# An antibody interface with ribosomal protein L38

The target is L38, a protein of the 60S ribosomal subunit, here from flowering plants (Mesangiospermae).

Target sequence: MPKQIHEIKDFLLTARRKDARSVRIKRTKDAVKFKVRCSKYLYTLCVFDADKANKLKQSLPPGPCLHFIHLFHY

The site spans two helical segments and a C-terminal tail. The starting binder, an antibody Fv, met the helices mainly with its heavy chain and the tail with both chains.

Starting binder: VH: QVQLVQSGAEVKKPGSSVKVSCKSSGGEIYFYVISWVRQAPGQGLDWMGGIKPVRGVTAYAQKFQGRVTISADIFSNTAYMELNSLTSEDTAVYFCARSLSPKHRPALAVWGQGTTVTVSS VL: QSALTQPPAVSGTPGQRVTISCSGSDSNIGSSNVNWYQQFPGTAPKLLIYSNNKRPSVVPDRFSGSKSGTSASLAISGLQSEDEAEYYCAAVDQSLNELVFGGGTQLTVL

A model of the two together, with the target as the first chain:
């Protein structure tokens, strides 16, 4: 079931949850959508600022949530 | 313009703990790695550990493992370093530093002013 | 013992070119990018070189870096009196999962 998240900081808290499974990124004409799949819901953040979207993509790449993220590597 | 402003100097007794804060202005910390680096008087730079606030991932230098705790509050845009069981050998200036970019994580581009911690009886 | 070895001191005269060496191992410089920092007494370090040979925009082009094998080098051309400072190399050590610094090199401008 999809749910909207409106703030980057709240999305990051959701992506840090133990039940967060994967991150997907979808580019649309006006925004970049970041989606984190949790047990019950798919949480979606829309980022309209291109600079913030690029920085977030670099810090939170798509794929399985983040089993072996070393400090300096993914 | 991004700045990191650290909490003020501390004088501590052996066996106690210290917690240094590092507040970012002009930019968000959650995109970056925040590292803590210390420098004893007349000595070189010594990496203590760091945090990637996006996932709350931490790493610590083995020298400090078990004594240091690094954390970040993305809502207050502040990172913290707590060092326990202080000895006189922990007398140093403690710096926080932010990575250059979300990709260049080990490159420490923005530095706090440093916090002097003096440990004496 | 630093994981990265630098000479303790180097010196030069204004206008000369000096180099500062940084020697490591396969687990750090051999497998990771090298960064360089400049530090004046009583101040925080400043990022001088990143990704072996790249400069932040505020750093003059007379500062350059290079890496070969398990060693790195910082070169300063057109040496100026304000270049008198302590210089550190740094790299991630992949086996330790730590950021490691060299012991530092004091540059004196005569």

Binder residues carry the prefix H: (heavy) or L: (light), while target residues have none; numbering is sequential along each chain. All structures and changes in binding were computed, and none was checked by experiment. Each design was made from, and compared with, the best so far, called the reference.

## CDR-H2 and CDR-L3

Design 1, H:K52G + L:Q94R, was predicted to strengthen binding. The CDR-H2 lysine had touched L71 and hydrogen-bonded to the backbone of H70 and H73, and the CDR-L3 glutamine had bonded to H73. Neither replacement made much contact, but H:R105 gained backbone bonds to S59 and L71. Removing the lysine may have let neighboring loops settle against the target. This became the reference.

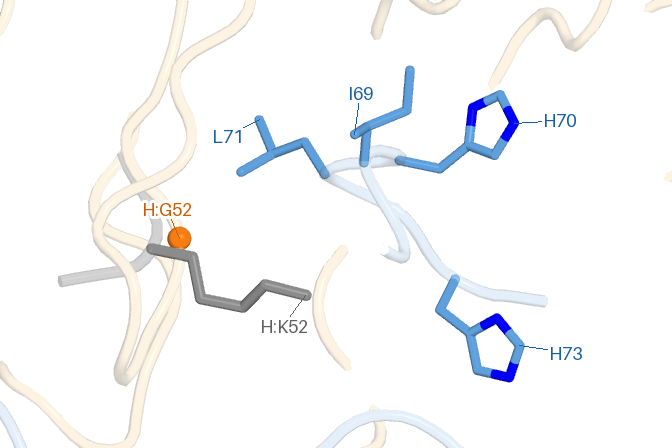
H:K52G near I69, H70, L71 and H73, with the old side chain gray, the new one orange and target residues blue. Only one of the repeated predictions is pictured each time, with dashes for its possible hydrogen bonds; some don't hold up in repeat predictions, and the text doesn't count them.

Design 2, H:E28L + H:P53E, was computed to be unfavorable. H:E28 in CDR-H1 had only grazed K52, while H:P53 in CDR-H2 had rested on S59. The variant could not be placed reliably, so any cost of losing the proline's rigidity remained conjecture.

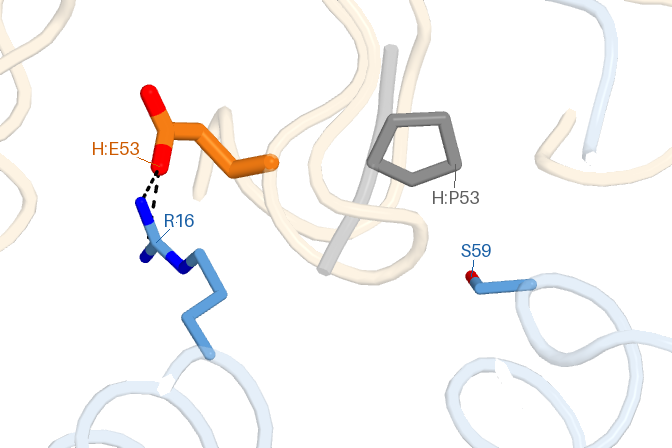
H:P53E with R16 and S59.

With H:P106G + L:R94L, design 3, predicted binding was essentially unchanged. Glycine gave up most of the CDR-H3 proline's contact with F72, and L:L99 lost that ring too. New contacts, from L:L94 to H73 and H:R105 to F72, may have compensated. The reference was retained.

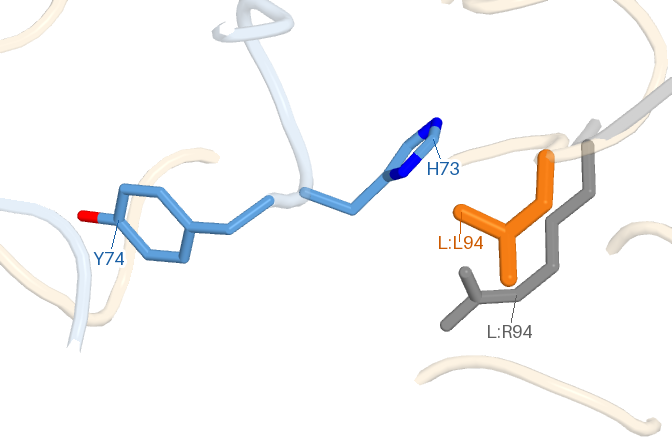
L:R94L beside H73 and Y74.

Design 4, H:V54L + H:R55E, was a poorer predicted binder. In CDR-H2, valine had touched L12, S59 and L60, whereas leucine reached L12 and L13. Glutamate formed a salt bridge with R16 but lost arginine's hydrogen bonds to the A15 and L66 backbone. An acid cannot donate such bonds to carbonyls, and the new charge pair apparently did not offset the combined losses.

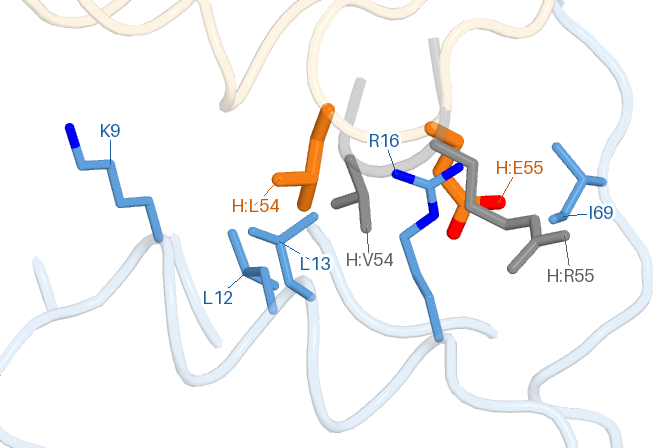
H:V54L + H:R55E with K9, L12, L13, R16 and I69, the old binder laid onto the new pose.

## Around the hydrophobic contacts

For design 5, H:F31L + H:S35Y, predicted binding was reduced, and no dependable structure emerged. Both positions lie in CDR-H1, where H:F31 had lain against I8, K55 and L56 and H:S35 had no lasting target contact. Leucine may have covered less surface, or tyrosine may have crowded the loop.

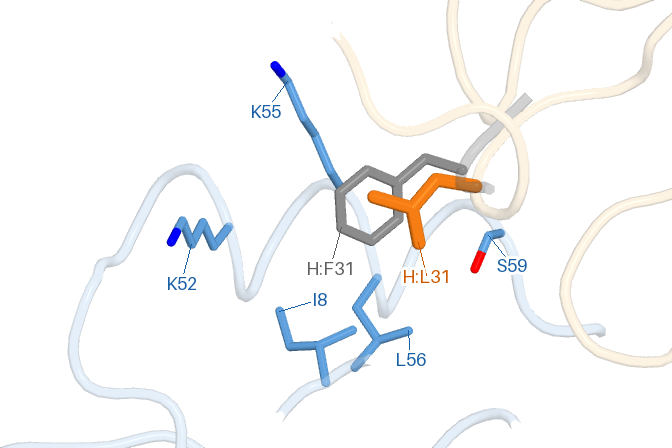
H:F31L with I8, K52, K55, L56 and S59.

Design 6, H:G52F + L:L99G, was predicted to destabilize the complex. Glycine at H:52 had skimmed L71; phenylalanine instead met S59, while H:P53 lost that contact and H:R55 lost its bond to A15. In CDR-L3, glycine nearly abandoned F72. Both a rearranged CDR-H2 and a less covered aromatic ring were plausible costs.

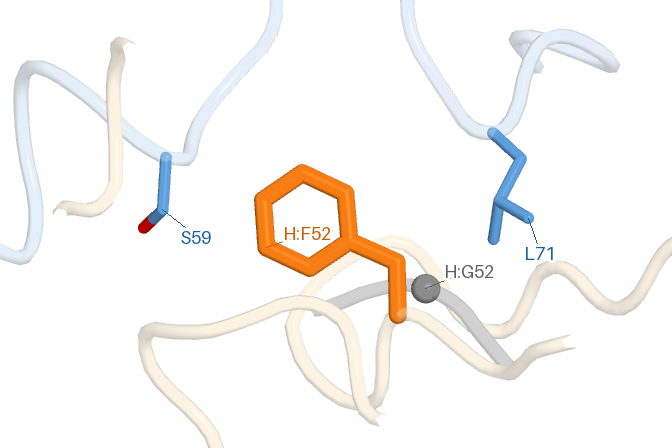
H:G52F with S59 and L71.

Design 7, H:V57K + L:N97D, was a better predicted binder. The CDR-H2 valine had touched I69, and lysine lay against F68, which H:V54 and H:R55 now also reached. In CDR-L3, aspartate turned a glancing contact with H70 into a hydrogen bond. Lysine's long aliphatic stem suits an aromatic neighbor and a carboxylate suits histidine, so either could have helped. Both substitutions joined the reference.

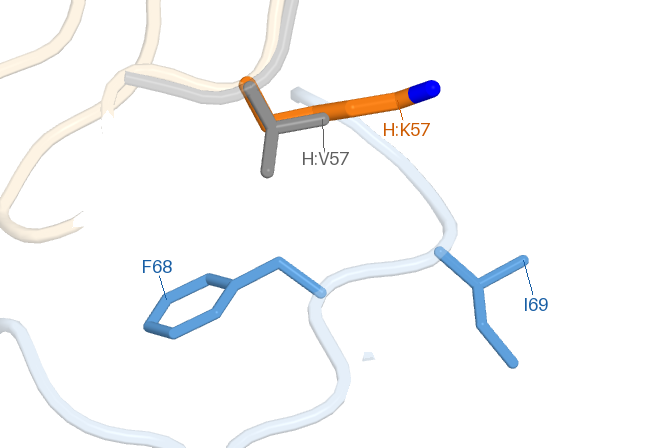
H:V57K beside F68 and I69.

## CDR-H1 and the helical face

H:Y30V + L:R94S, design 8, was computed to be strongly unfavorable. The CDR-H1 tyrosine had covered I8, K9 and L12, and L:R94 had by now settled against H73. Both replacements were shorter, but without a trustworthy model their effects could not be traced.

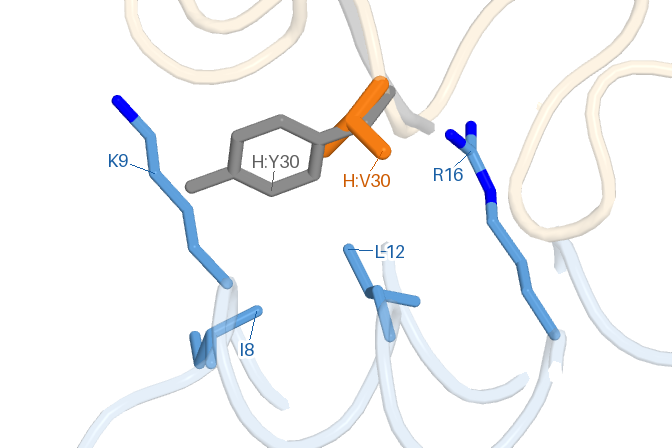
H:Y30V with I8, K9, L12 and R16.

Predicted binding was also sharply reduced in design 9, H:G52L + H:P102V, whose placement was uncertain. Leucine added bulk where glycine had just reached L71, and valine replaced a CDR-H3 proline seated on K55, Q58 and S59. Crowding or a changed loop shape could have been responsible.

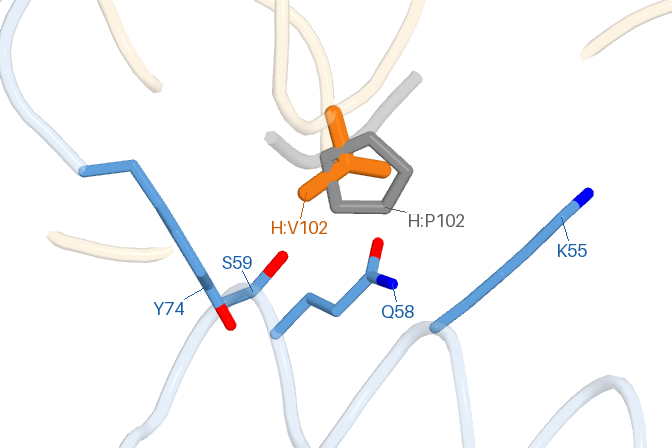
H:P102V with K55, Q58, S59 and Y74.

Design 10, H:Y30V + L:R94P, was a much poorer predicted binder. Valine kept only L12 of tyrosine's three partners, and H:I74 lost L12. Proline preserved contact with H73 and added a backbone hydrogen bond. Two large losses sharing H:Y30V suggested that valine suited this helix poorly, although it was never tested alone.

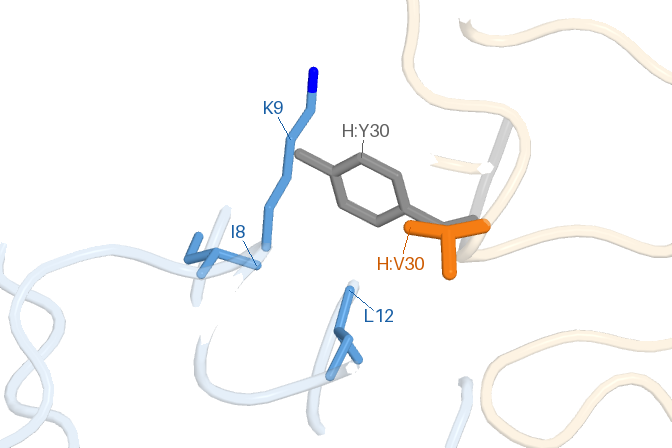
H:Y30V against I8, K9 and L12.

Design 11, H:Y30L + L:L99W, was predicted to weaken binding greatly and yielded no reliable arrangement. Leucine removed the ring and polar tip from the side chain facing I8, K9 and L12. Tryptophan may also have been too large for the space beside F72 that L:L99 had filled.

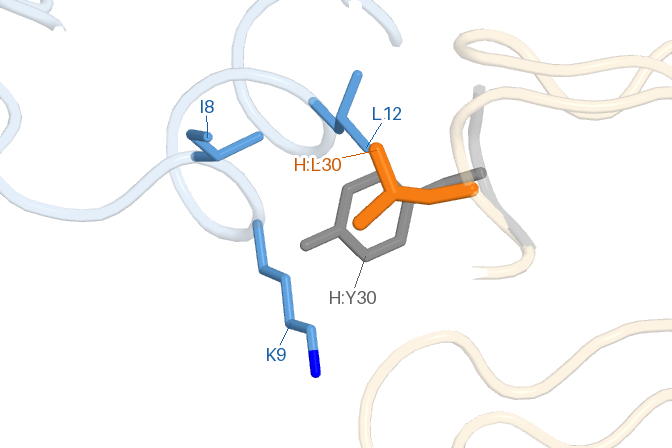
H:Y30L with I8, K9 and L12.

H:F31Q + H:P53T, design 12, was predicted to destabilize the complex severely. Polar side chains replaced the phenylalanine on K55 and L56 and the proline on S59. The new contacts were unresolved, but this result, with designs 2 and 5, was consistent with a need for both rings.

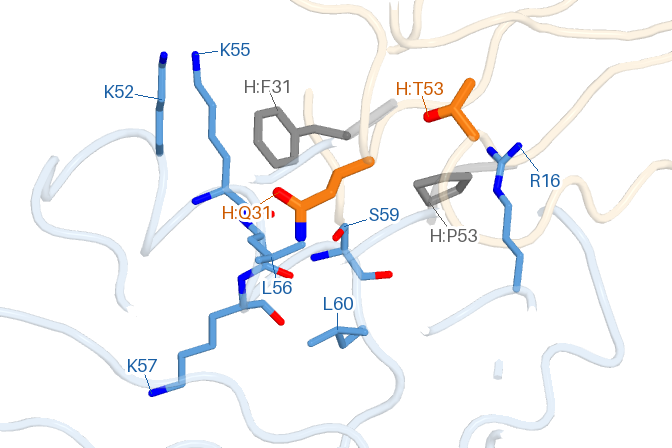
H:F31Q + H:P53T with R16, K52, K55, L56, K57, S59 and L60, the variant laid onto the earlier design's pose.

## Contacts along the tail

Design 13, H:G56S + L:L99F, was computed to be unfavorable. Serine hydrogen-bonded to R16, which the CDR-H2 glycine had only brushed, and phenylalanine maintained leucine's contact with F72. However, H:V54 lost F68 and H:K103 lost Q58. Small shifts across the interface may have outweighed the added bond.

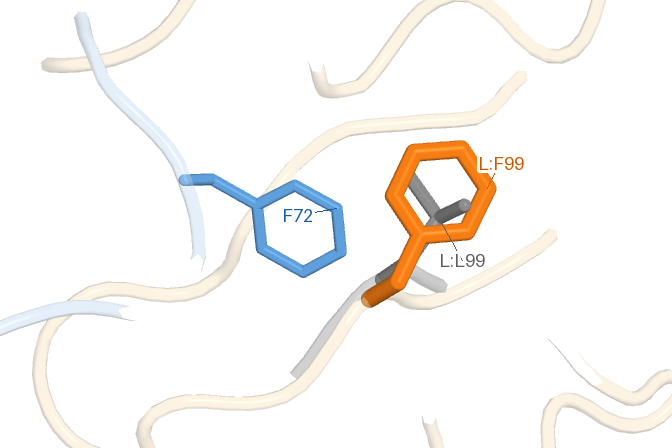
L:L99F beside F72.

With H:G50I + H:P106R, design 14, predicted binding was greatly reduced. The CDR-H2 glycine had lain at the edge of L71, and the proline against F72. No convincing complex was obtained; the larger side chains may have obstructed the space these hydrophobic tail residues occupied.

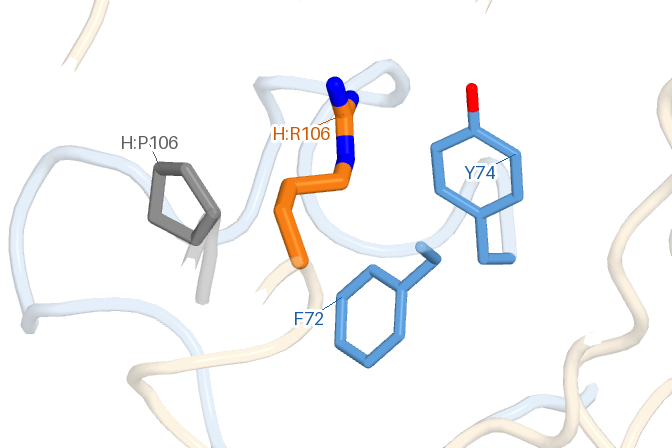
H:P106R with F72 and Y74.

## The helices and their margins

In design 15, H:Y30E + H:G56I, predicted binding was improved. Glutamate lost tyrosine's contact with I8 but kept K9 and L12. Its charge may have suited this basic helix, although it formed no salt bridge. Isoleucine reached I69 and L71, providing nonpolar contact that glycine could not. H:E28 also switched its salt bridge from K52 to K55, and H:F31 gained S59. The pair became the new reference, with their separate contributions unknown.

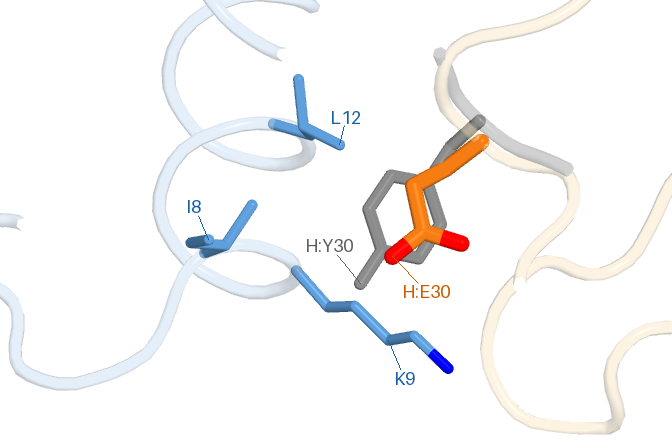
H:Y30E against I8, K9 and L12.

Design 16, H:E30Y + H:P106D, was predicted to weaken binding. Restoring tyrosine recovered I8, but the H:E28 salt bridge to K55 disappeared. Aspartate still touched F72, placing a charge against a nonpolar ring, probably a poorer match than proline.

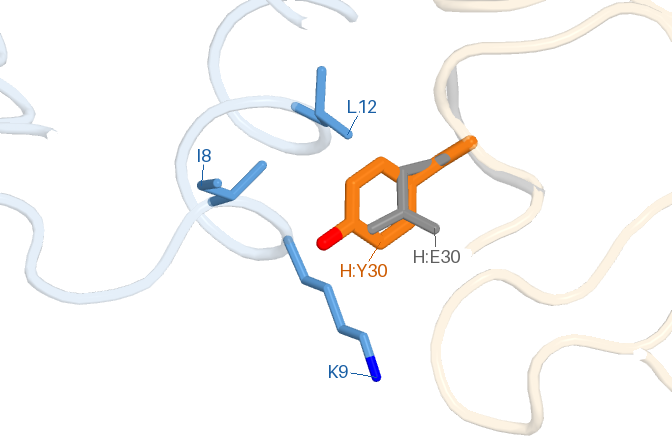
H:E30Y against I8, K9 and L12.

Design 17, H:A59V + H:P102L, was a far poorer predicted binder. Valine enlarged the CDR-H2 alanine touching L71, and leucine replaced the proline on K55, Q58 and S59. The binding geometry was undetermined, but both positions may have offered little spare room.

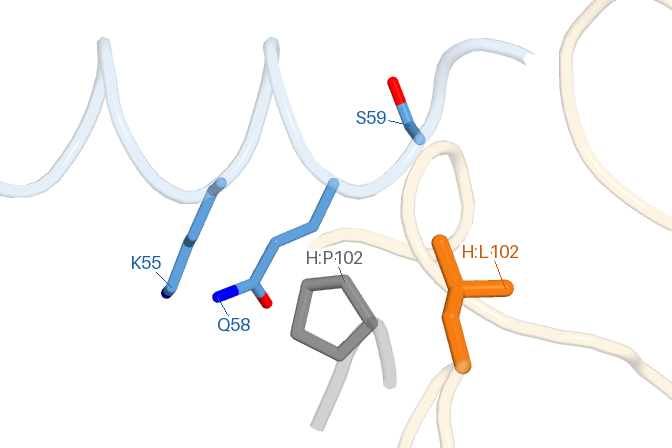
H:P102L with K55, Q58 and S59.

H:E30Y + H:P102V, design 18, was computed to be highly unfavorable. Tyrosine again recovered I8 and valine kept all of proline's partners, while H:E28 lost K55 and H:F31 lost S59. The contacts did not explain so large a drop. Since design 16 shared H:E30Y and suffered less, H:P102V was implicated, perhaps through loss of proline's backbone constraint.

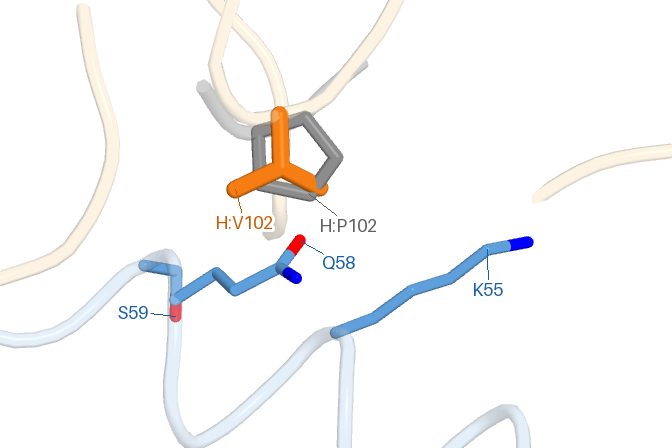
H:P102V against K55, Q58 and S59.

## The interface as a whole

The best was design 15, carrying H:Y30E + H:K52G + H:G56I + H:V57K + L:Q94R + L:N97D. It was a far better predicted binder than the starting Fv, with moderate confidence in its modelled interface.

Final binder: VH: QVQLVQSGAEVKKPGSSVKVSCKSSGGEIEFYVISWVRQAPGQGLDWMGGIGPVRIKTAYAQKFQGRVTISADIFSNTAYMELNSLTSEDTAVYFCARSLSPKHRPALAVWGQGTTVTVSS VL: QSALTQPPAVSGTPGQRVTISCSGSDSNIGSSNVNWYQQFPGTAPKLLIYSNNKRPSVVPDRFSGSKSGTSASLAISGLQSEDEAEYYCAAVDRSLDELVFGGGTQLTVL

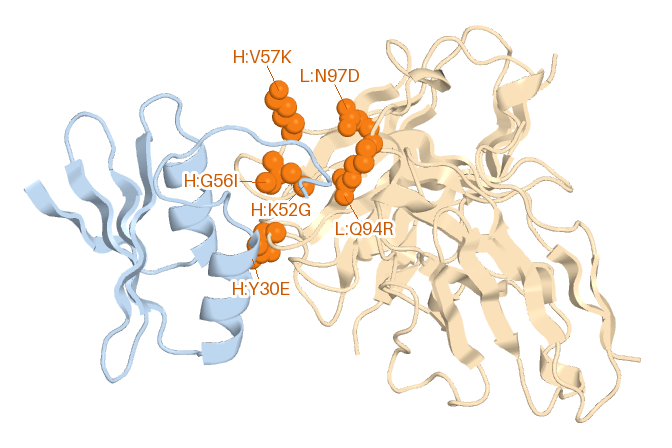
The final complex, with the target pale blue, the binder pale orange and side chains that differ from the start as orange spheres.

Because substitutions came in pairs, preferences at single positions are inferences. On the helices, the predictions favor phenylalanine at H:31, prolines at H:53 and H:102, and glutamate at H:28 to pair with a target lysine. At H:30 they favor glutamate, or else tyrosine, over valine or leucine. H:V54 and the framework residues H:I74 and H:F75, the latter two never varied, supply nonpolar contact around L12 and L13.

Along the tail, the predictions favor arginine at H:55 to bond with the target backbone, isoleucine at H:56 against I69 and L71, lysine at H:57 along F68, and aspartate at L:97 near H70. L71 and F72 sit in a nonpolar cradle that includes H:W47, H:A59, H:P106 and L:L99. The predictions argue against added bulk at H:50, H:52 and H:59, charge at H:106, glycine or aromatic rings at L:99, and replacing the prolines that face S59.